# Antibody edits against a Rhizobiaceae acylphosphatase

The target was acylphosphatase from Rhizobiaceae: MTAKADQMTVGFTFSGRLEPQGFVAFAEHRAARLSLGLTIASCDRDRCRLTLSGPEALIDAFEMAVSLGPYDSIVLDVSRFQTDEDLPAKAAS

The starting antibody Fv, numbered sequentially along each chain, was: VH: QITLKESGPTLVKPTQTLTLTCTVSGFSLTNRAVHWIRQPPGKALEWLGVIWVDDEKDYNAAFMSRLTITKDNSKNQVVLTMNNMDPVDTATYYCARISVTVAKLDYWGQGTLVTVSS VL: DIQMTQSPSSLSASVGDRVTITCKASQDIIKFLAWYQQKPGKAPKLLIYDASTRATGVPDRFSGSGYGTDFTFTISSLQPEDIATYFCQQYLSSEYTFGQGTKLEIK

Modelled complex:
Amino acid sequence: MTAKADQMTVGFTFSGRLEPQGFVAFAEHRAARLSLGLTIASCDRDRCRLTLSGPEALIDAFEMAVSLGPYDSIVLDVSRFQTDEDLPAKAAS
Amino acid sequence: QITLKESGPTLVKPTQTLTLTCTVSGFSLTNRAVHWIRQPPGKALEWLGVIWVDDEKDYNAAFMSRLTITKDNSKNQVVLTMNNMDPVDTATYYCARISVTVAKLDYWGQGTLVTVSS
Amino acid sequence: DIQMTQSPSSLSASVGDRVTITCKASQDIIKFLAWYQQKPGKAPKLLIYDASTRATGVPDRFSGSGYGTDFTFTISSLQPEDIATYFCQQYLSSEYTFGQGTKLEIK
Repeated sequence: MTAKADQMTVGFTFSGRLEPQGFVAFAEHRAARLSLGLTIASCDRDRCRLTLSGPEALIDAFEMAVSLGPYDSIVLDVSRFQTDEDLPAKAAS
Repeated sequence: QITLKESGPTLVKPTQTLTLTCTVSGFSLTNRAVHWIRQPPGKALEWLGVIWVDDEKDYNAAFMSRLTITKDNSKNQVVLTMNNMDPVDTATYYCARISVTVAKLDYWGQGTLVTVSS
Repeated sequence: DIQMTQSPSSLSASVGDRVTITCKASQDIIKFLAWYQQKPGKAPKLLIYDASTRATGVPDRFSGSGYGTDFTFTISSLQPEDIATYFCQQYLSSEYTFGQGTKLEIK
């Protein structure tokens, strides 16, 4: 269906030396500015695992921005995977 | 329909190794992490560990010396192995899936009670 | 690891009462806190996530609030079907931890 041609849900692991509060705030700010759906599964000093939903080009922009890192975090590695769950189903029970 | 089901022995003797299998249906292990959680009778839930899509694992530090989680994507199975069982390890063991849209454990297996005694 | 301390450990209230349960984290977990309901012999059911967001299909009488280290779960008007144990859970760290639970009984 063409309505979802550029919509996708992508999982990321950002690894490095992270400051969790600052990293989360930075990721949330970037996702909001890009109008992406962001869900954070966890974020500790070593890794942040999150998912994004939206247009692929904007997801790529998010990855670039966050890989450069907020001021107090150093990102050393990024891995991604695509998932089947693009958006929450309507409240269908 | 999304389901997770734990299977394995219900009685284990002290010092033996427990192996539990979580069989999943309705989703792929190539795009969902699976967690193991246990609950001793009448006590709080204890998170044991997770296997991520990329085969990375995180373990509860209290158990990491005797705990191994593996998976086989083609068989839709996640396997928990816990060495050197002790009566204090008696608990109901659950596997559960993370939701990518809310990042919480949205589907849980029914659980399996494992009793560790002589 | 991040320890979650829940209060009270048990609670008895009447139908229609306002019930409040608190959860305190040993360190700042931002908003990454969930509340679960567990009925005897069943796996937990997610009620609240991100401290204050109700999961799909959860009645409006359930609510949550908090940020940082101090979190509150409220049932605005207790119903008979709300007999359960309630748990908080932090998920800022990949080592998930749960509160010890609050058993809720109806007088």

All structures and binding effects here were model predictions, and experiments might show otherwise.

## CDR-H3 and light-chain position 92

The first variant, heavy-chain D58Q/T101Y with light-chain L92H, was predicted to be strongly deleterious relative to the start. Heavy-chain D58 had formed a salt bridge with target R47, while heavy-chain T101 had hydrogen-bonded to target T39 and E85 and rested against L87 and P88. Light-chain L92 had lain against target C43, the two joined by a backbone hydrogen bond. The variant could not be placed reliably on the target, and the three edits' effects could not be separated.

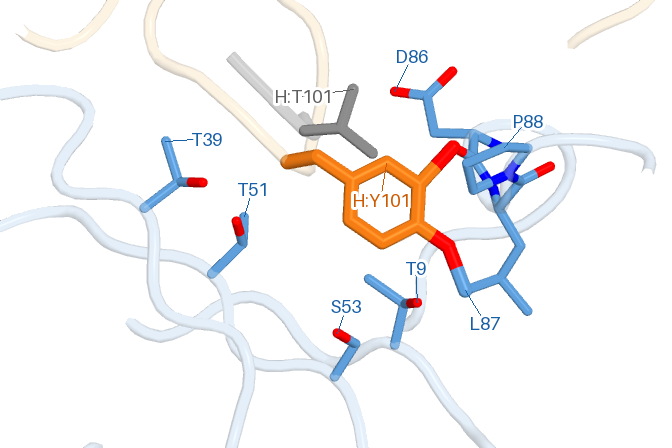
Heavy-chain T101Y near target T39, T51, L87 and P88, with the old side chain gray, the new one orange and target residues blue. Dashes in these pictures mark polar contacts in a single prediction; the description keeps to bonds found in a majority of the models.

Heavy-chain S99G was predicted to improve binding and became the running best. The serine had only grazed target E85, and the glycine only grazed D86. Nearby, however, heavy-chain R32 moved its salt bridge from target E85 to D86 and gained a hydrogen bond to the D84 backbone, while heavy-chain R97 also paired with target D86. Glycine may have supplied the room or flexibility for both arginines to engage this acidic loop.

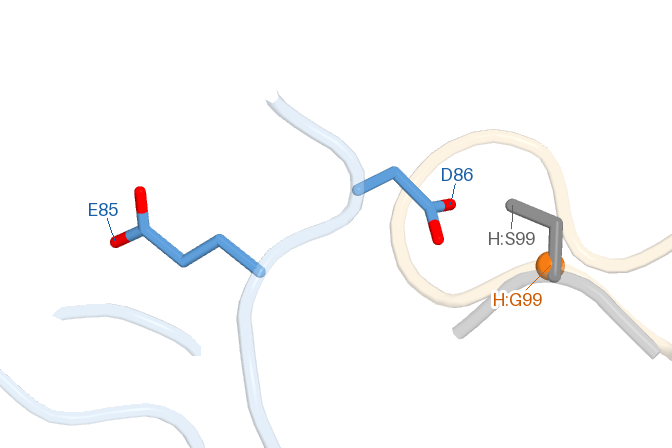
Heavy-chain S99G beside target E85 and D86.

Light-chain L92K was predicted to impair binding severely and was not kept. No dependable model of the complex emerged to show what became of leucine's contacts with target C43. Lysine can make the same backbone hydrogen bond, so the likelier problem was a long, charged side chain replacing a compact, nonpolar one.

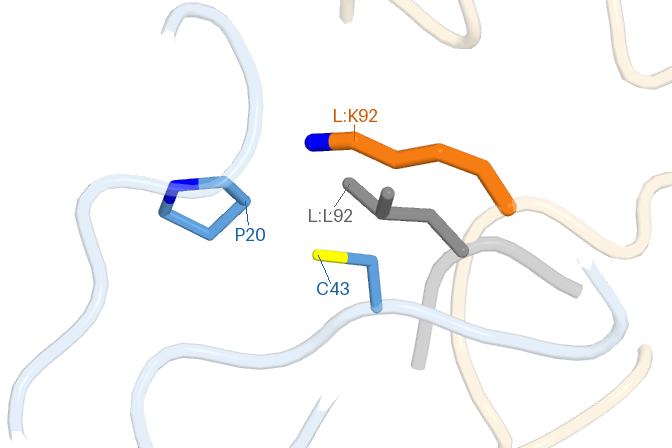
Light-chain L92K near target P20 and C43.

Light-chain L92Y was predicted to be highly deleterious as well, again leaving the binding geometry unresolved. Tyrosine is uncharged, so charge alone could not explain both results. Leucine's size and branched shape probably suited the surface around target C43 better than either replacement.

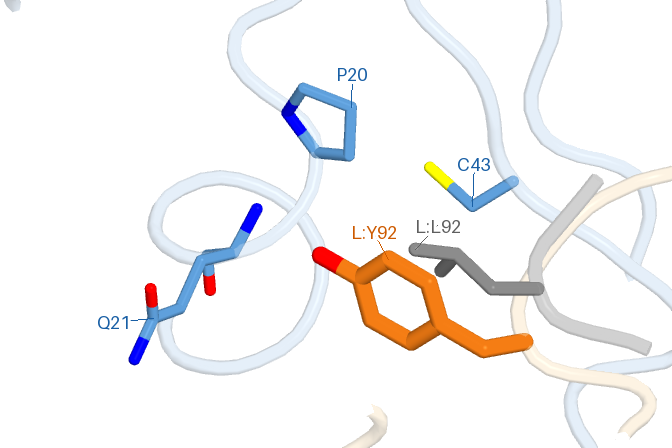
Light-chain L92Y near target P20, Q21 and C43.

## CDR-L1 and the target helix

Light-chain I30Y/Y91F/L92F was predicted to impair binding greatly, leaving the running best unchanged. Light-chain I30 had nestled against target Q21 and V24, and light-chain Y91 had skimmed target residues I40 to C43. The new contacts could not be modelled with confidence. Another ring in place of light-chain L92 was a reasonable suspect, although the other two edits may have contributed.

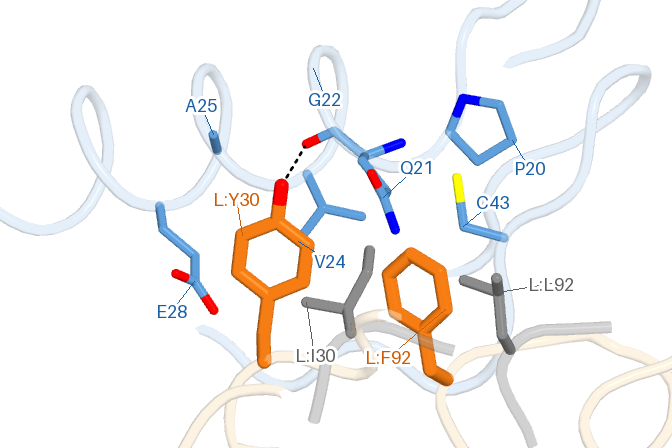
Light-chain I30Y/L92F with target P20, Q21, V24, E28 and C43.

Heavy-chain I98N with light-chain I30L/F32L was predicted to be beneficial, and all three edits joined the running best. Light-chain L30 kept isoleucine's contacts with target Q21 and V24. Light-chain L32 still met target I40 but no longer reached V24, and heavy-chain position 98 remained marginal to target A41. Elsewhere, heavy-chain R32 gained a salt bridge to target D84, and heavy-chain T101 a hydrogen bond to the target D86 backbone. These gains may have outweighed the losses, which included the salt bridge from light-chain K31 to target E28, but no single edit could be credited.

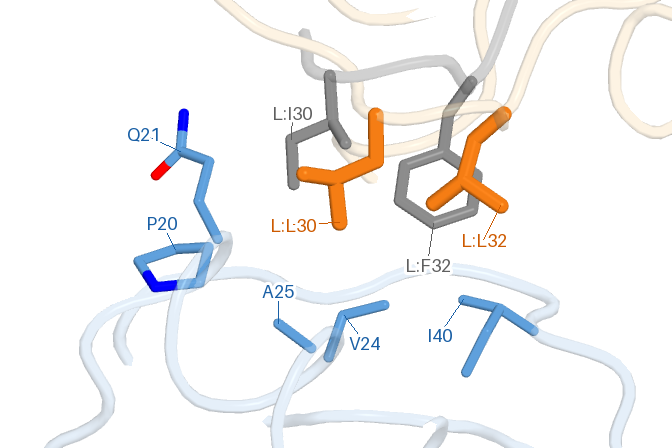
Light-chain I30L/F32L against target Q21, V24, A25 and I40.

## CDR-H3, CDR-L3 and the acidic loops

For heavy-chain V100L/K104D with light-chain S94T, the predicted effect was strongly deleterious, and the edits were dropped. Heavy-chain V100 had sat against target T51, its backbone hydrogen-bonded to target T39 and D86. Heavy-chain K104 had lightly brushed target I40 and A41, while light-chain S94 had hydrogen-bonded to target D44 through both backbone and side chain. Added bulk, or added negative charge facing an acidic target, might have been responsible, but there was no trustworthy structure to consult.

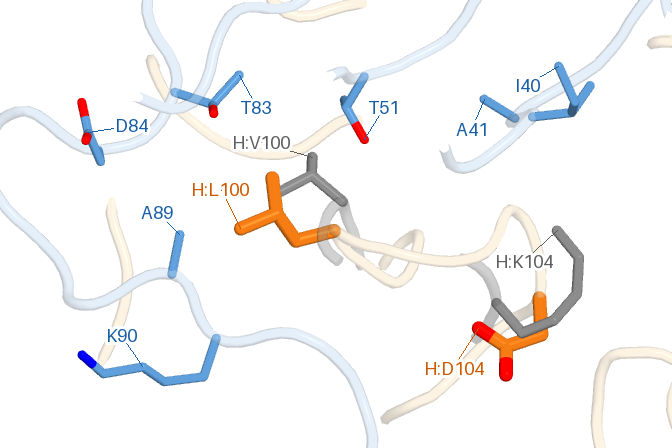
Heavy-chain V100L/K104D with target I40, A41, T51, T83 and D84.

Heavy-chain D106L was predicted to impair binding, so the aspartate stayed. It had been close to the like-charged target D86, whereas leucine made no lasting contact. Removing that repulsion might seem helpful, but heavy-chain R32 lost its salt bridge to target D84, and heavy-chain V100 traded packing against target T51 for D86. The aspartate may have helped hold CDR-H3 in shape from the base of the loop.

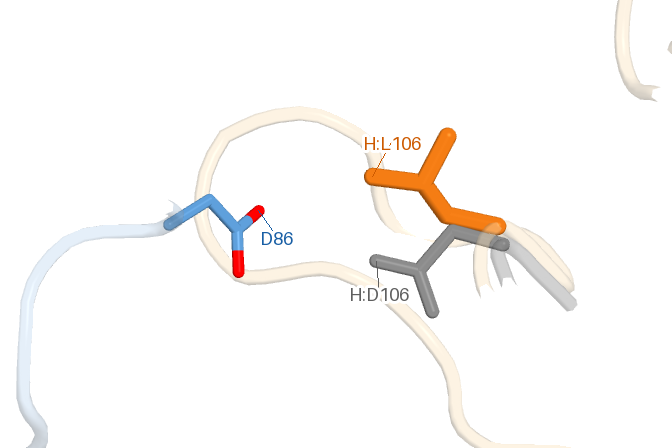
Heavy-chain D106L beside target D86.

Light-chain S94Y was predicted to be very deleterious and was discarded. Tyrosine leaned against target D44 but made neither of serine's hydrogen bonds to it, and the antibody shifted on the target. A small side chain probably let both hydroxyl and backbone approach the carboxylate, an arrangement that a bulky ring would obstruct.

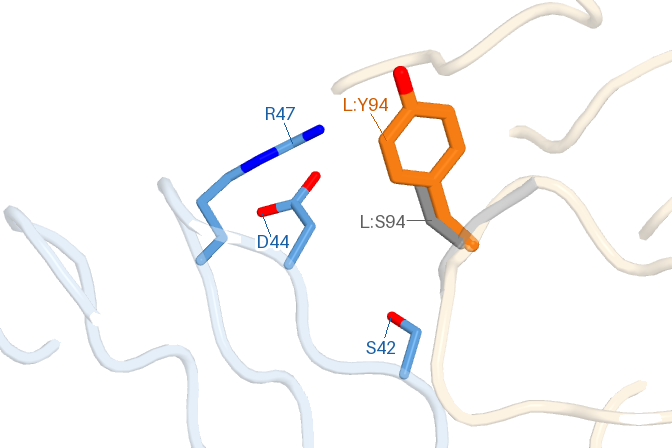
Light-chain S94Y near target S42, D44 and R47.

## CDR-H2 and the surrounding loops

Heavy-chain D54Y was predicted to impair binding and was not carried forward. The aspartate had formed a salt bridge with target R49. Tyrosine instead lay against target R80 and F81 and hydrogen-bonded to the R80 backbone. Heavy-chain E56 took over the pairing with target R49, but the antibody moved and lost contacts with target D84, E85 and D86. The extra local packing apparently did not repay that disturbance.

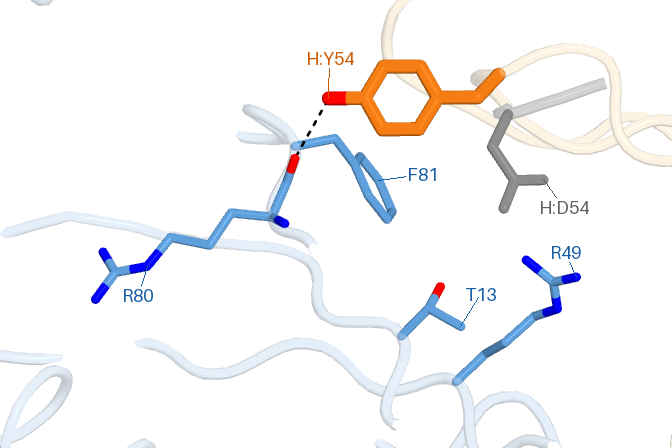
Heavy-chain D54Y among target T13, R49, R80 and F81.

Light-chain S93F was predicted to be neutral, and the running best kept serine. A hydrogen bond to target D44 gave way to packing against target P20, and light-chain L92 gained contact with target V24. Aromatic rings often sit well on proline, which may have balanced the lost polar interaction.

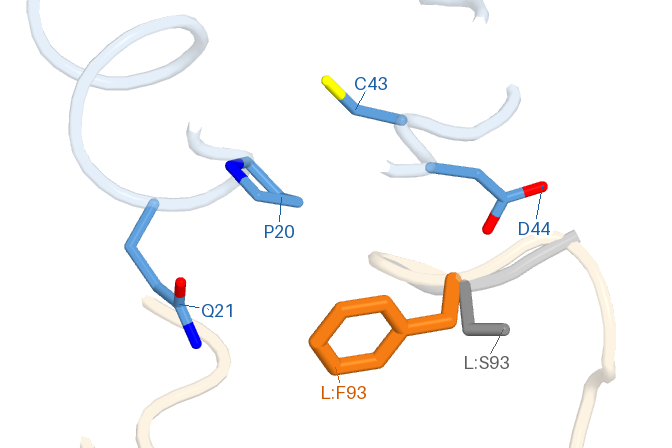
Light-chain S93F with target P20, Q21, C43 and D44.

Heavy-chain R32N/E56I/V102I also had a neutral predicted effect and was not adopted. Asparagine gave up the arginine's hydrogen bonds and salt bridges with target T83, D84 and D86. Heavy-chain I56 replaced a salt bridge to target R47 with packing, and heavy-chain I102 only brushed target T39, whereas valine had engaged D86. As the antibody repositioned, heavy-chain W52 gained contact with target S42, and heavy-chain V100 with target T83. The charged network around target D86 therefore seemed replaceable.

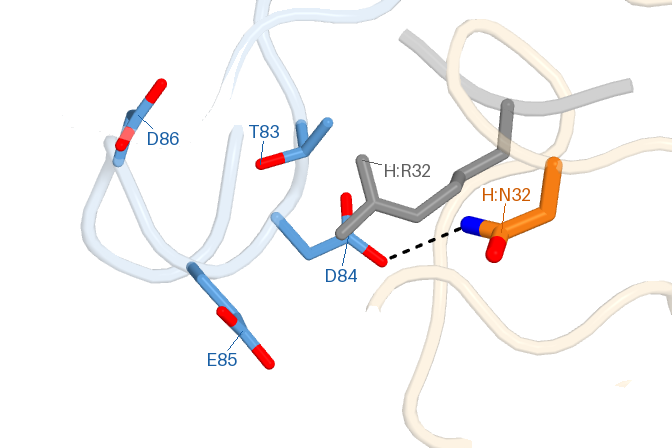
Heavy-chain R32N beside target T83, D84, E85 and D86.

Heavy-chain V53L/Y107I with light-chain S94H was predicted to impair binding sharply and was set aside. Heavy-chain L53 preserved valine's contact with target F81, while heavy-chain I107 lost the tyrosine's faint contacts with target L87, P88 and A89. Light-chain H94 retained both hydrogen bonds to target D44 and added packing. Although heavy-chain R32 lost its salt bridge to target D84, the contacts did not readily explain so large a decline.

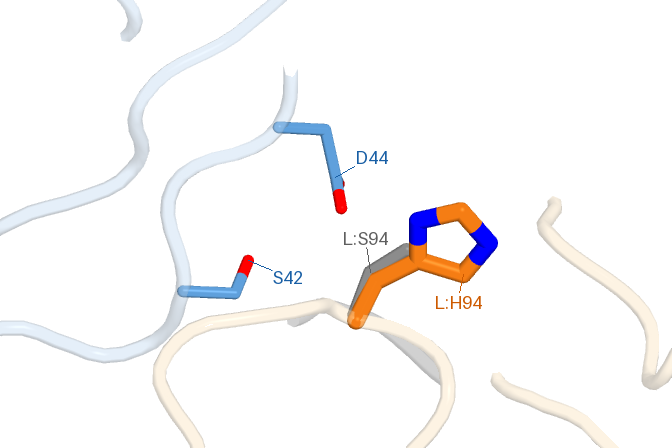
Light-chain S94H near target S42 and D44.

## Around target I40

Heavy-chain K104G was predicted to be beneficial and entered the running best. Lysine had scarcely reached target I40 and A41, and glycine made no stable contact. Heavy-chain W52 gained packing against target S42, and heavy-chain V100 gained packing against target T83 and a backbone hydrogen bond to T51, while hydrogen bonds to target D86 were lost. The same gains had appeared in a neutral variant, so they were an incomplete explanation. Removing a long, charged side chain with no partner on the target may have let CDR-H3 settle more easily.

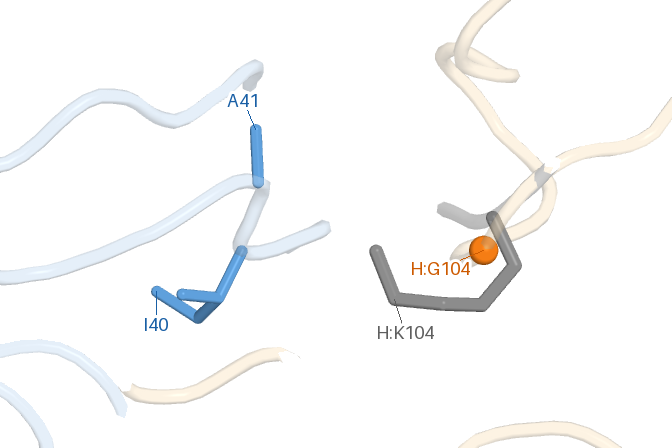
Heavy-chain K104G beside target I40 and A41.

Light-chain L32I was predicted to be neutral, so leucine remained. Isoleucine kept the contact with target I40 and added V24, while light-chain L30 reached target A25. Either aliphatic shape seemed to suit this nonpolar patch, and the additional contacts brought no clear advantage.

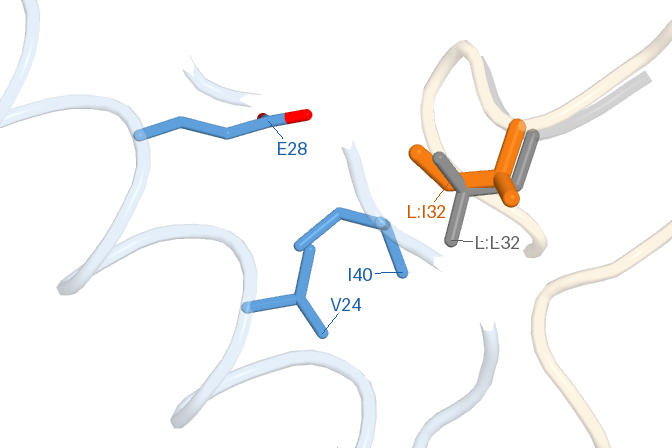
Light-chain L32I near target V24, E28 and I40.

## The whole interface

The best design overall carried heavy-chain I98N/S99G/K104G and light-chain I30L/F32L, which together were predicted to improve binding greatly over the start: VH: QITLKESGPTLVKPTQTLTLTCTVSGFSLTNRAVHWIRQPPGKALEWLGVIWVDDEKDYNAAFMSRLTITKDNSKNQVVLTMNNMDPVDTATYYCARNGVTVAGLDYWGQGTLVTVSS VL: DIQMTQSPSSLSASVGDRVTITCKASQDILKLLAWYQQKPGKAPKLLIYDASTRATGVPDRFSGSGYGTDFTFTISSLQPEDIATYFCQQYLSSEYTFGQGTKLEIK

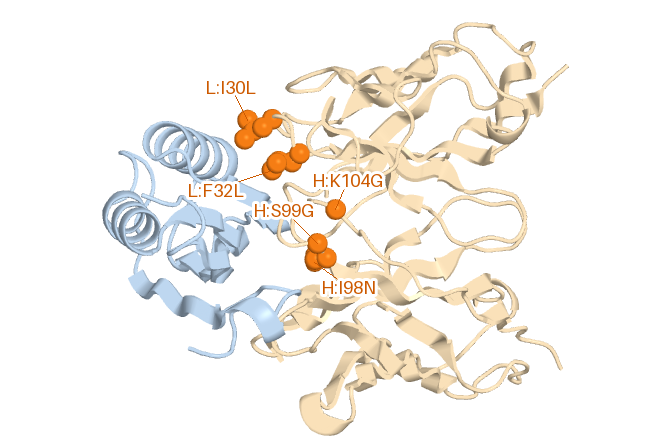
The final complex, with the target pale blue, the antibody pale orange and side chains that differ from the start as orange spheres.

The predictions favored a heavy chain that covered the target's strands. In the confidently modelled final complex, aromatic heavy-chain W52 lay against target A41, S42 and R49, and acidic heavy-chain D54 paired with that arginine. Compact, nonpolar heavy-chain V53 met target F81, and heavy-chain V100 met target T51 and T83. Glycine was preferred at heavy-chain positions 99 and 104, where the original side chains had made little contact.

In the light chain, the predictions favored aliphatic residues at positions 30 and 32, facing target Q21, V24 and I40. They also favored leucine at light-chain 92, its backbone bonded to target C43, and a small serine at light-chain 94, bonded to target D44. The clearest things to avoid were lysine or tyrosine at light-chain 92, tyrosine at light-chain 94 or heavy-chain 54, and leucine at heavy-chain 106.